# Fitting a minibinder to a helix-turn-helix protein

The surface our binder covers is a patch of hydrophobic side chains and exposed backbone, edged with charged residues. It belongs to a Cro/C1-type helix-turn-helix DNA-binding domain-containing protein from Eubacteriales, and the 82-residue minibinder meets it mainly with two helices.

Target sequence: MKAYEVIKKYIDDNGIKYSHVADSIGMPRELLRRSLEGTRALKADEFIKICTVLSLDLDKFDQEQEKASA

Starting binder: NPILFPIVIEFLKDLMKMDVPKDREQFEADIKAIAKILKNLSLKELNKLSDFVDKERSKMSSETYNGMKKIINEEIKEKESQ

The two are predicted to dock like this:
């Protein structure tokens, strides 16, 4: 799964507007839109800024598959 | 980490394409961002990243190589001390 796909899914699942995310991290809306479409490479810096604004915990990327075995 | 490990690989490949002298500020920002992601990888995955970077040595500048190796080696050392 690519970085933009993870971000897109989280934004969609939480009902957040892409323009709100772009404005929140100081990124041009068109560039974020292209990244979430997969036509522009999402930068590592941008990925972390988005996670921070959305309070997305990187540990949660691992937890969905083994929740029951704990 | 089946999600974060491929993401780190993609970000490292993107760094290889950077012209660091002209994009130094962005390069350093991306290096710091990747370092944060590395904290969520296992020692086994970090060793795989180290091998990947070494294998791709010819595709990157010395500055890019040193930057990548620094953050990977620092995190390996951190996990080995636990």
């Amino acid at each position: 799964m690519k970085a933009y796909e993870v971000i897109k899914k989280y934004i969609d699942d939480n009902g957040i507007k892409y323009s709100h995310v772009a404005d929140s991290i100081g990124m041009p809306r068109e560039l974020l839109r292209r990244s979430l479409e997969g036509t522009r490479a999402l930068k590592a810096d941008e990925f972390i800024k988005i996670c921070t604004v959305l309070s997305l915990d990187l540990d949660k990327f691992d937890q969905e598959q083994e929740k029951a075995s704990a | 980490n089946p999600i974060l490990f491929p993401i780190v690989i993609e970000f490292l490949k993107d760094l290889m394409k950077m012209d660091v002298p002209k994009d130094r500020e962005q390069f350093e920002a991306d290096i710091k961002a990747i370092a944060k992601i590395l904290k969520n990888l296992s020692l086994k995955e970090l060793n795989k990243l180290s091998d990947f970077v070494d294998k791709e040595r010819s595709k990157m500048s010395s500055e890019t190589y040193n930057g990548m190796k620094k953050i990977i080696n620092e995190e390996i050392k951190e996990k080995e001390s636990q």

Nothing here is measured in a lab: every structure and every effect comes from computation. Each design modifies the baseline, meaning the best binder so far, and is compared with it. Residues belong to the binder unless marked as the target's.

## The patch around target Ala44

Problem: What do Phe11→Leu, Asp30→Lys and Ile34→Met do together? Phe11 contacts target Ala3, Lys43, Ala44 and Phe47. Asp30 and Ile34 touch target Ala44, and Asp30 hydrogen-bonds to the backbone of target Asp45.

Solution: Predicted binding is much weaker, and the baseline stays. No reliable complex emerges, so the three substitutions cannot be judged separately.

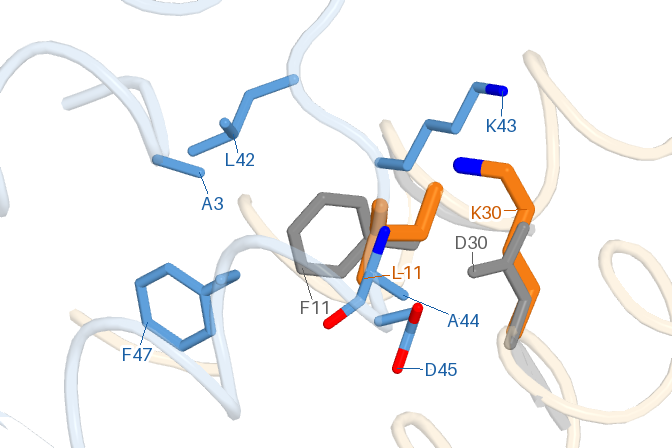
Phe11→Leu and Asp30→Lys overlaid on the baseline pose near target Ala44, Asp45 and Phe47, with old side chains gray, new ones orange and target residues blue. Only one of the repeated predictions is pictured each time, with dashes for its possible hydrogen bonds; the text goes by what most predictions agree on, which may be fewer bonds.

Problem: How about Asp30→Gly with Ala33→Arg? Asp30 bonds to the target backbone, while Ala33 sits against target Ala44, Asp45 and Ile48.

Solution: This is expected to be a far weaker binder, with no dependable pose. Glycine cannot make aspartate's side-chain bond, and arginine may be too large for alanine's space.

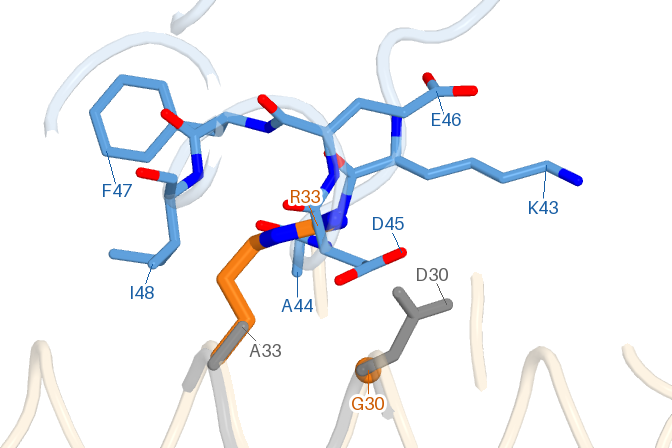
Ala33→Arg and Asp30→Gly overlaid on the baseline pose beside target Ala44, Asp45 and Ile48.

## The rim

Problem: Asn40, on helix 2, rests on target Leu58. What does Asn40→His change?

Solution: The substitution is predicted to be harmless, but is not adopted. Histidine keeps that contact and adds a hydrogen bond to target Asp59, perhaps too exposed to water to add much.

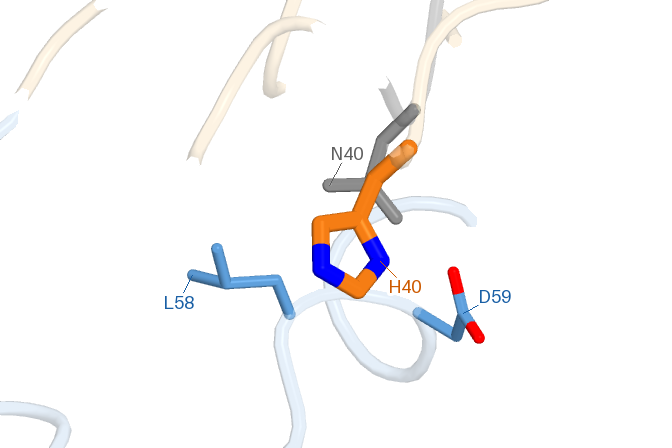
Asn40→His with target Leu58 and Asp59.

Problem: Leu4, on helix 1, touches target Leu58 and Phe61. How does Leu4→Arg fare?

Solution: Predicted binding is about the same, so leucine stays. Arginine forms salt bridges with target Asp59 and Asp62 but loses target Phe61, plausibly an even trade.

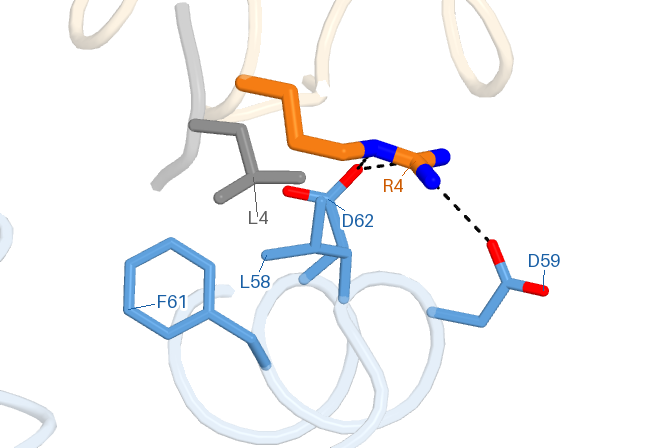
Leu4→Arg among target Leu58, Asp59, Phe61 and Asp62.

Problem: What comes of Pro6→Ala and Lys13→Thr in helix 1? Pro6 only grazes target Met1, and Lys13 has no consistent partner.

Solution: The design is predicted to bind more tightly and becomes the baseline. Contacts at both positions are unchanged and do not explain it. Replacing proline may steady the helix, but neither substitution is tested alone.

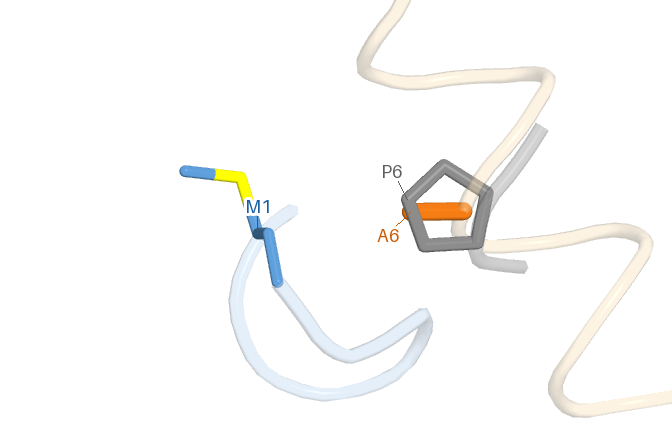
Pro6→Ala next to target Met1.

## Where the two helices meet the target

Problem: Asn1 touches target Asp62, while Ala33 and Ile34 both meet target Ala44. What follows from Asn1→Tyr, Ala33→Val and Ile34→Val?

Solution: A weaker binder is expected, so the baseline holds. Tyr1 reaches target Asp59 and Val33 keeps alanine's partners, but Val34 loses target Ala44. Phe11, Ala29 and Ile37 each lose a contact too, suggesting a shifted fit.

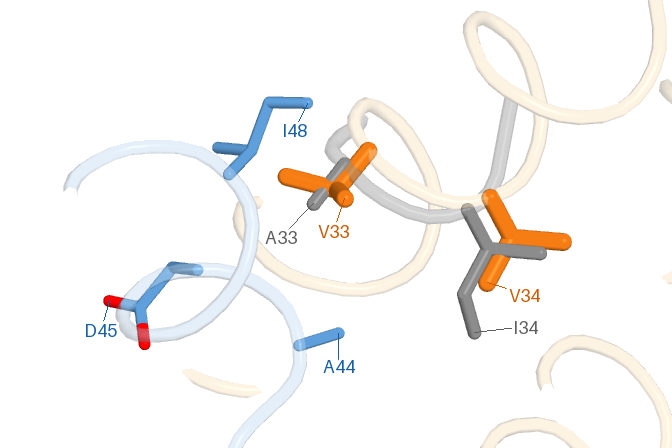
Ala33→Val and Ile34→Val facing target Ala44, Asp45 and Ile48.

Problem: What about Ile3→Tyr, Glu10→Trp and Ala33→Trp? Ile3 touches target Phe61, Glu10 touches target Lys2 and bonds to the backbone of target Ala3, and Ala33 faces target Ile48.

Solution: The trio is predicted to be very harmful and is dropped. The model finds no convincing arrangement; three large rings may simply crowd the interface.

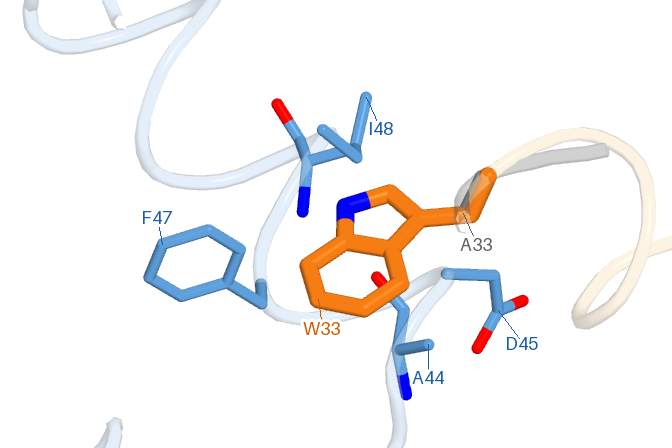
Ala33→Trp overlaid on the baseline pose by target Ala44, Asp45 and Ile48.

Problem: Phe11 spans target Ala3, Lys43, Ala44 and Phe47. What does Phe11→Ile do by itself?

Solution: It is predicted to bind more weakly, and phenylalanine stays. Of those four partners, isoleucine retains only target Ala44. Being hydrophobic seems insufficient here without the ring's reach and shape.

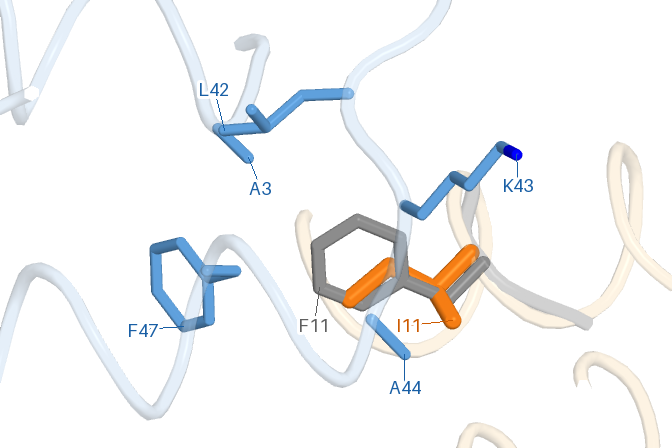
Phe11→Ile amid target Ala3, Lys43, Ala44 and Phe47.

Problem: Leu4 lies on target Leu58 and Phe61, and Phe11 has its four partners. How do Leu4→Ile and Phe11→Tyr compare?

Solution: Predicted binding weakens, so neither is kept. Ile4 trades target Phe61 for Asp59 and Asp62. Tyr11 keeps all four partners and bonds to the backbone of target Leu42, but Asp30 loses its bonds to the backbone of target Ala44 and Asp45. Accommodating the hydroxyl may disturb helix 2, though Ile4 could contribute.

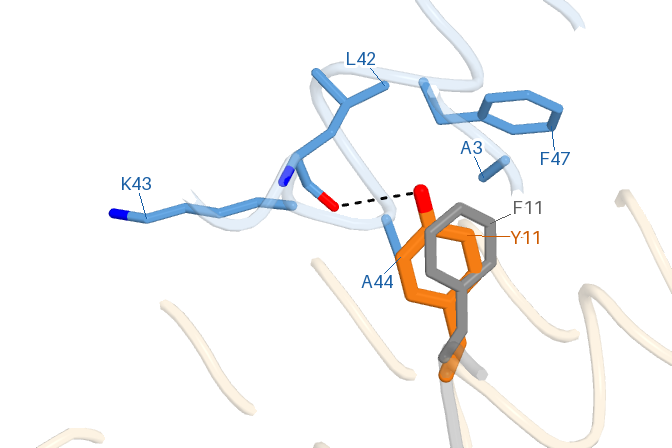
Phe11→Tyr near target Leu42, Ala44 and Phe47.

## Polar contacts and the edge of helix 2

Problem: Lys36 leans on target Ile48. Does Lys36→Arg matter?

Solution: It is predicted to be neutral and is not carried forward. Arginine makes the same contact, probably because both side chains offer a long carbon stem. Asn40 also gains a bond to target Asp59.

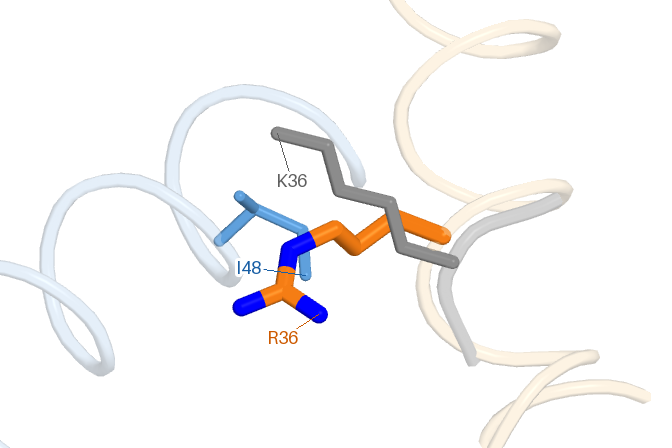
Lys36→Arg against target Ile48.

Problem: Asn1, in the binder's opening loop, touches target Asp62. What is the effect of Asn1→Ser?

Solution: This design is expected to be a stronger binder and becomes the baseline. Serine hydrogen-bonds to target Asp62, suggesting that its short hydroxyl side chain is better placed for that carboxylate.

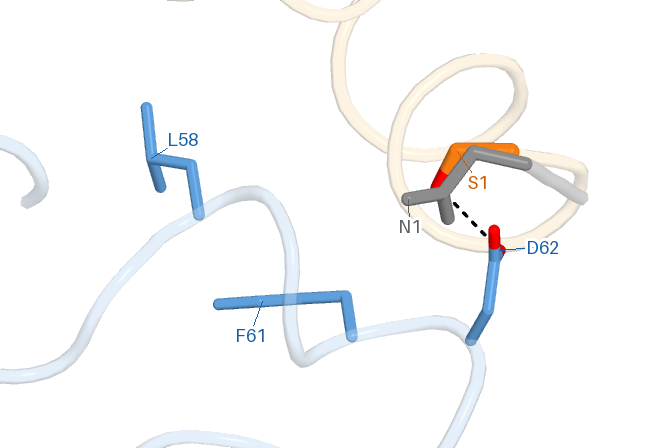
Asn1→Ser near target Leu58, Phe61 and Asp62.

Problem: Asp30 bonds to the backbone of target Ala44 and Asp45, while sitting near the latter's negative charge. What happens with Asp30→Phe?

Solution: Much weaker binding is predicted, and aspartate stays. The ring touches target Lys43 and Ala44 but cannot replace the hydrogen bonds, and Glu10 loses its own bond to target Ala3. Those backbone bonds apparently outweigh the charge repulsion.

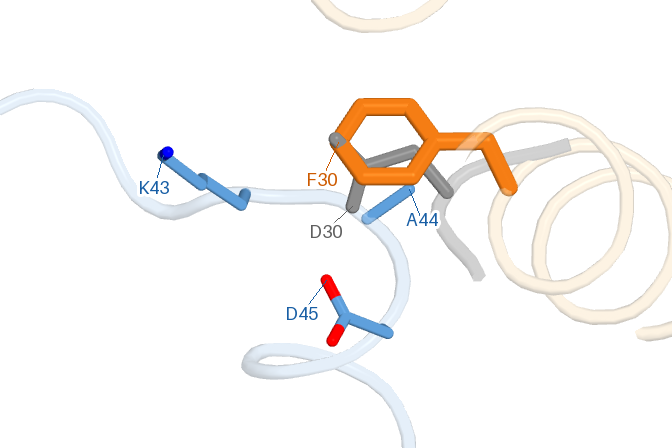
Asp30→Phe beside target Lys43, Ala44 and Asp45.

Problem: Lys36 touches target Ile48, Asn40 touches target Leu58, and Met68, on helix 4, has no regular partner. What do Lys36→Ile, Asn40→His and Met68→Gln yield?

Solution: The combination is predicted to be helpful and becomes the baseline. Ile36 makes a hydrophobic pair with target Ile48, His40 bonds to target Asp59, and Gln68 stays out of the interface. Histidine alone made no predicted difference earlier, and no single substitution can take the credit.

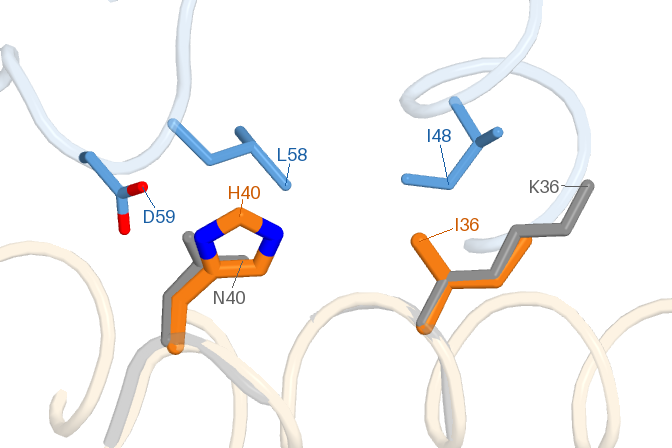
Asn40→His and Lys36→Ile with target Ile48, Leu58 and Asp59.

## Side chains facing target Ala44, Phe47 and Ile48

Problem: Ala33 and Ile34 both present nonpolar surfaces to target Ala44. What results from Ala33→Ser and Ile34→Glu?

Solution: The pair is predicted to be harmful, leaving the baseline in place. Ser33 keeps alanine's contacts, but Glu34 scarcely reaches target Ala44. Polar groups may be costly in this hydrophobic spot.

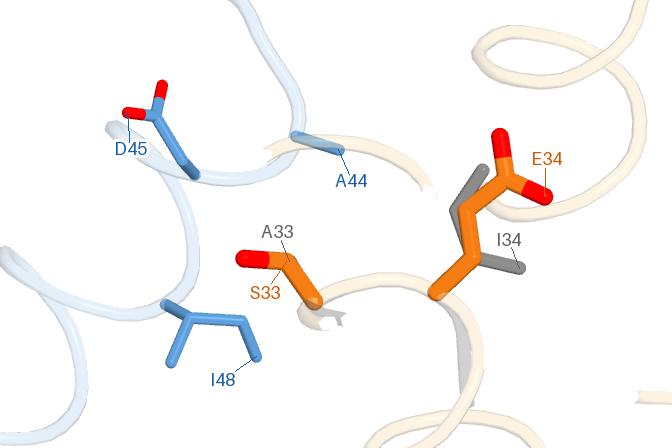
Ala33→Ser and Ile34→Glu opposite target Ala44, Asp45 and Ile48.

Problem: Phe11 reaches target Ala3, Lys43, Ala44 and Phe47, and Ala33 meets target Ala44, Asp45 and Ile48. What about Phe11→Val with Ala33→Tyr?

Solution: A far weaker binder is expected, and it is set aside. Val11 keeps only target Ala44, as isoleucine did. Tyr33 adds bulk without new partners, and Glu10 loses its contacts, hinting that helix 1 shifts.

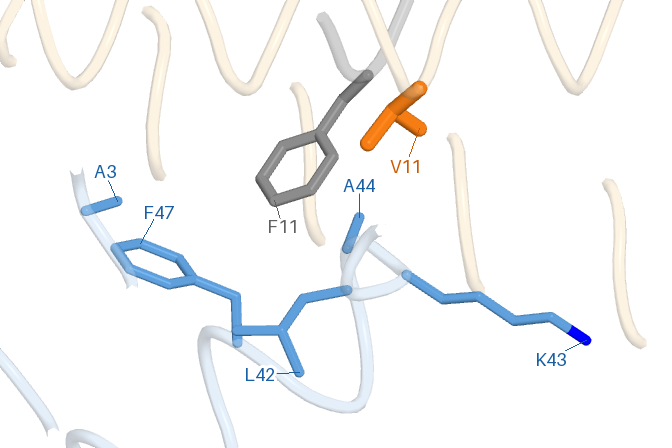
Phe11→Val among target Ala3, Lys43, Ala44 and Phe47.

Problem: Ile7 and Phe11 share target Ala3 and Phe47, while Glu10 engages target Lys2 and Ala3. How do Ile7→Met, Glu10→Met and Phe11→Tyr fare?

Solution: The design is predicted to bind much more weakly and is dropped. Met7 keeps its partners, but Met10 disengages and Tyr11 loses target Ala3 and Phe47. Together these losses probably loosen helix 1.

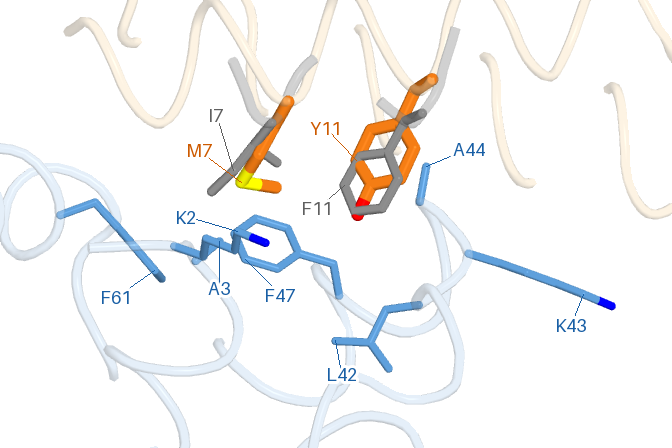
Phe11→Tyr and Ile7→Met near target Lys2, Ala3 and Phe47.

Problem: Phe11 covers the central patch, Ala29 touches target Asp45, and His40 bonds to target Asp59. What do Phe11→Tyr, Ala29→Met and His40→Pro bring?

Solution: Predicted binding falls sharply, so the baseline stands. Met29 keeps its contact and Tyr11 bonds to target Leu42, but Asp30 again loses its bond to target Ala44. Pro40 gives up histidine's bond and may distort helix 2.

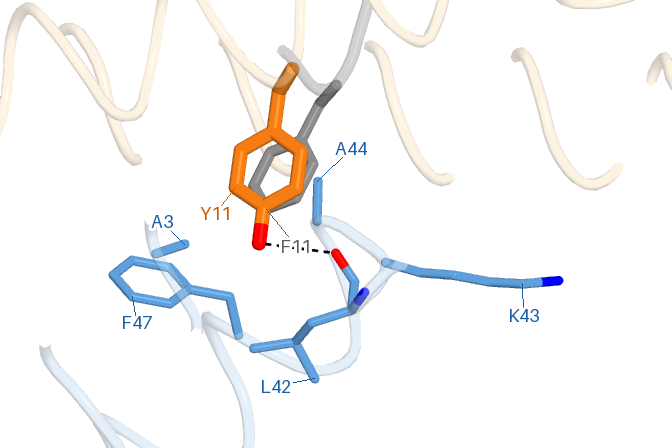
Phe11→Tyr by target Leu42, Lys43, Ala44 and Phe47.

Problem: Phe11 and Ala33 both contact target Ala44, from different helices. What is the effect of Phe11→Leu with Ala33→Val?

Solution: These substitutions are predicted to be very harmful and are not kept. No trustworthy pose is available to inspect, though the result fits every other design that replaces Phe11.

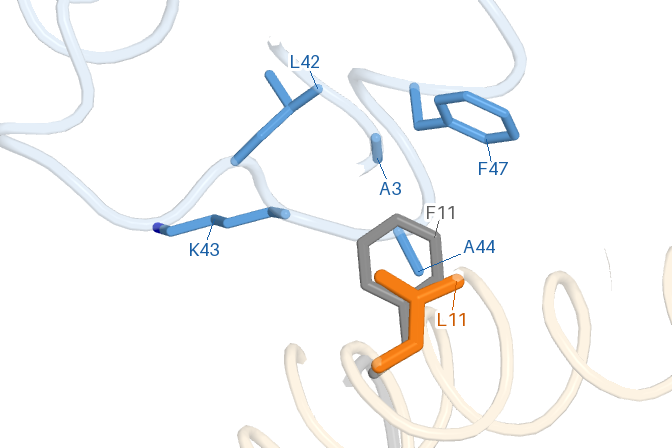
Phe11→Leu with target Ala3, Lys43, Ala44 and Phe47.

Problem: Ile36 rests against target Ile48. What does Ile36→Val do?

Solution: It is predicted to be harmless, and the baseline is unchanged. Valine keeps the contact, so isoleucine's extra carbon appears dispensable.

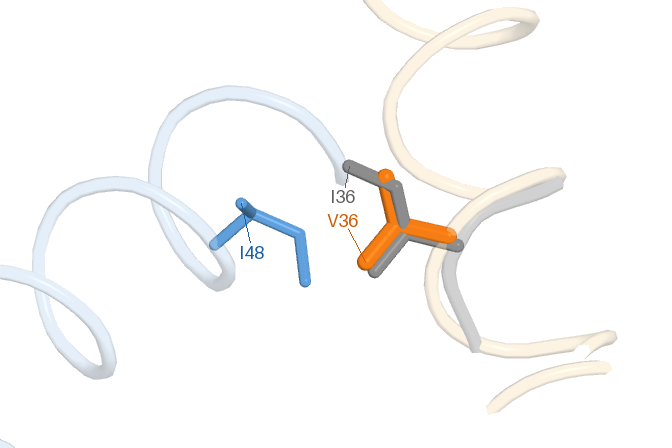
Ile36→Val against target Ile48.

## What this target wants

The best design carries Asn1→Ser, Pro6→Ala, Lys13→Thr, Lys36→Ile, Asn40→His and Met68→Gln. It is predicted to bind much more tightly than the starting binder, with a confidently modelled interface.

Final binder: SPILFAIVIEFLTDLMKMDVPKDREQFEADIKAIAIILKHLSLKELNKLSDFVDKERSKMSSETYNGQKKIINEEIKEKESQ

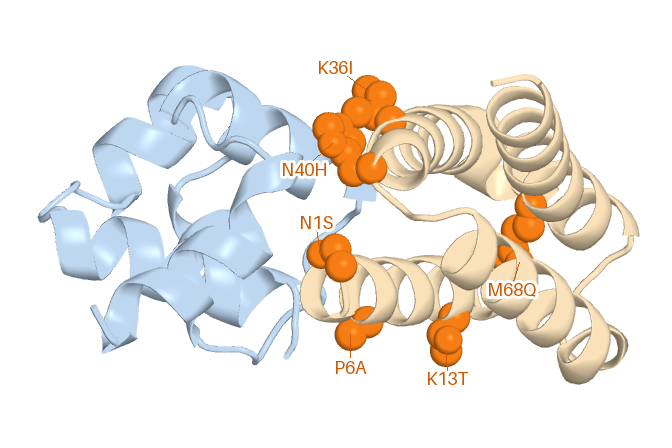
The whole final complex, with the target pale blue, the binder pale orange and side chains that differ from the start as orange spheres.

The predictions favor two anchors: phenylalanine at binder position 11, spanning target Ala3, Lys43, Ala44 and Phe47, and aspartate at position 30, bonding to the backbone of target Ala44 and Asp45. Each is predicted to be costly to replace even alone.

Around them, the models favor a small Ala33, hydrophobic Ile34 and a Glu10 that bonds to the backbone of target Ala3, although these are only changed in combinations. Ile3, Ile7 and Ile37 extend the hydrophobic surface over target Phe61, Phe47 and Ile48.

The rim is more forgiving. Serine at position 1 is favored beside target Asp62, position 4 accepts leucine or arginine, position 36 takes isoleucine or valine, and position 40 tolerates asparagine or histidine. The predictions argue against shrinking or hydroxylating Phe11, crowding position 33, putting charge at position 34, and gaining new contacts at the expense of Asp30's backbone bonds.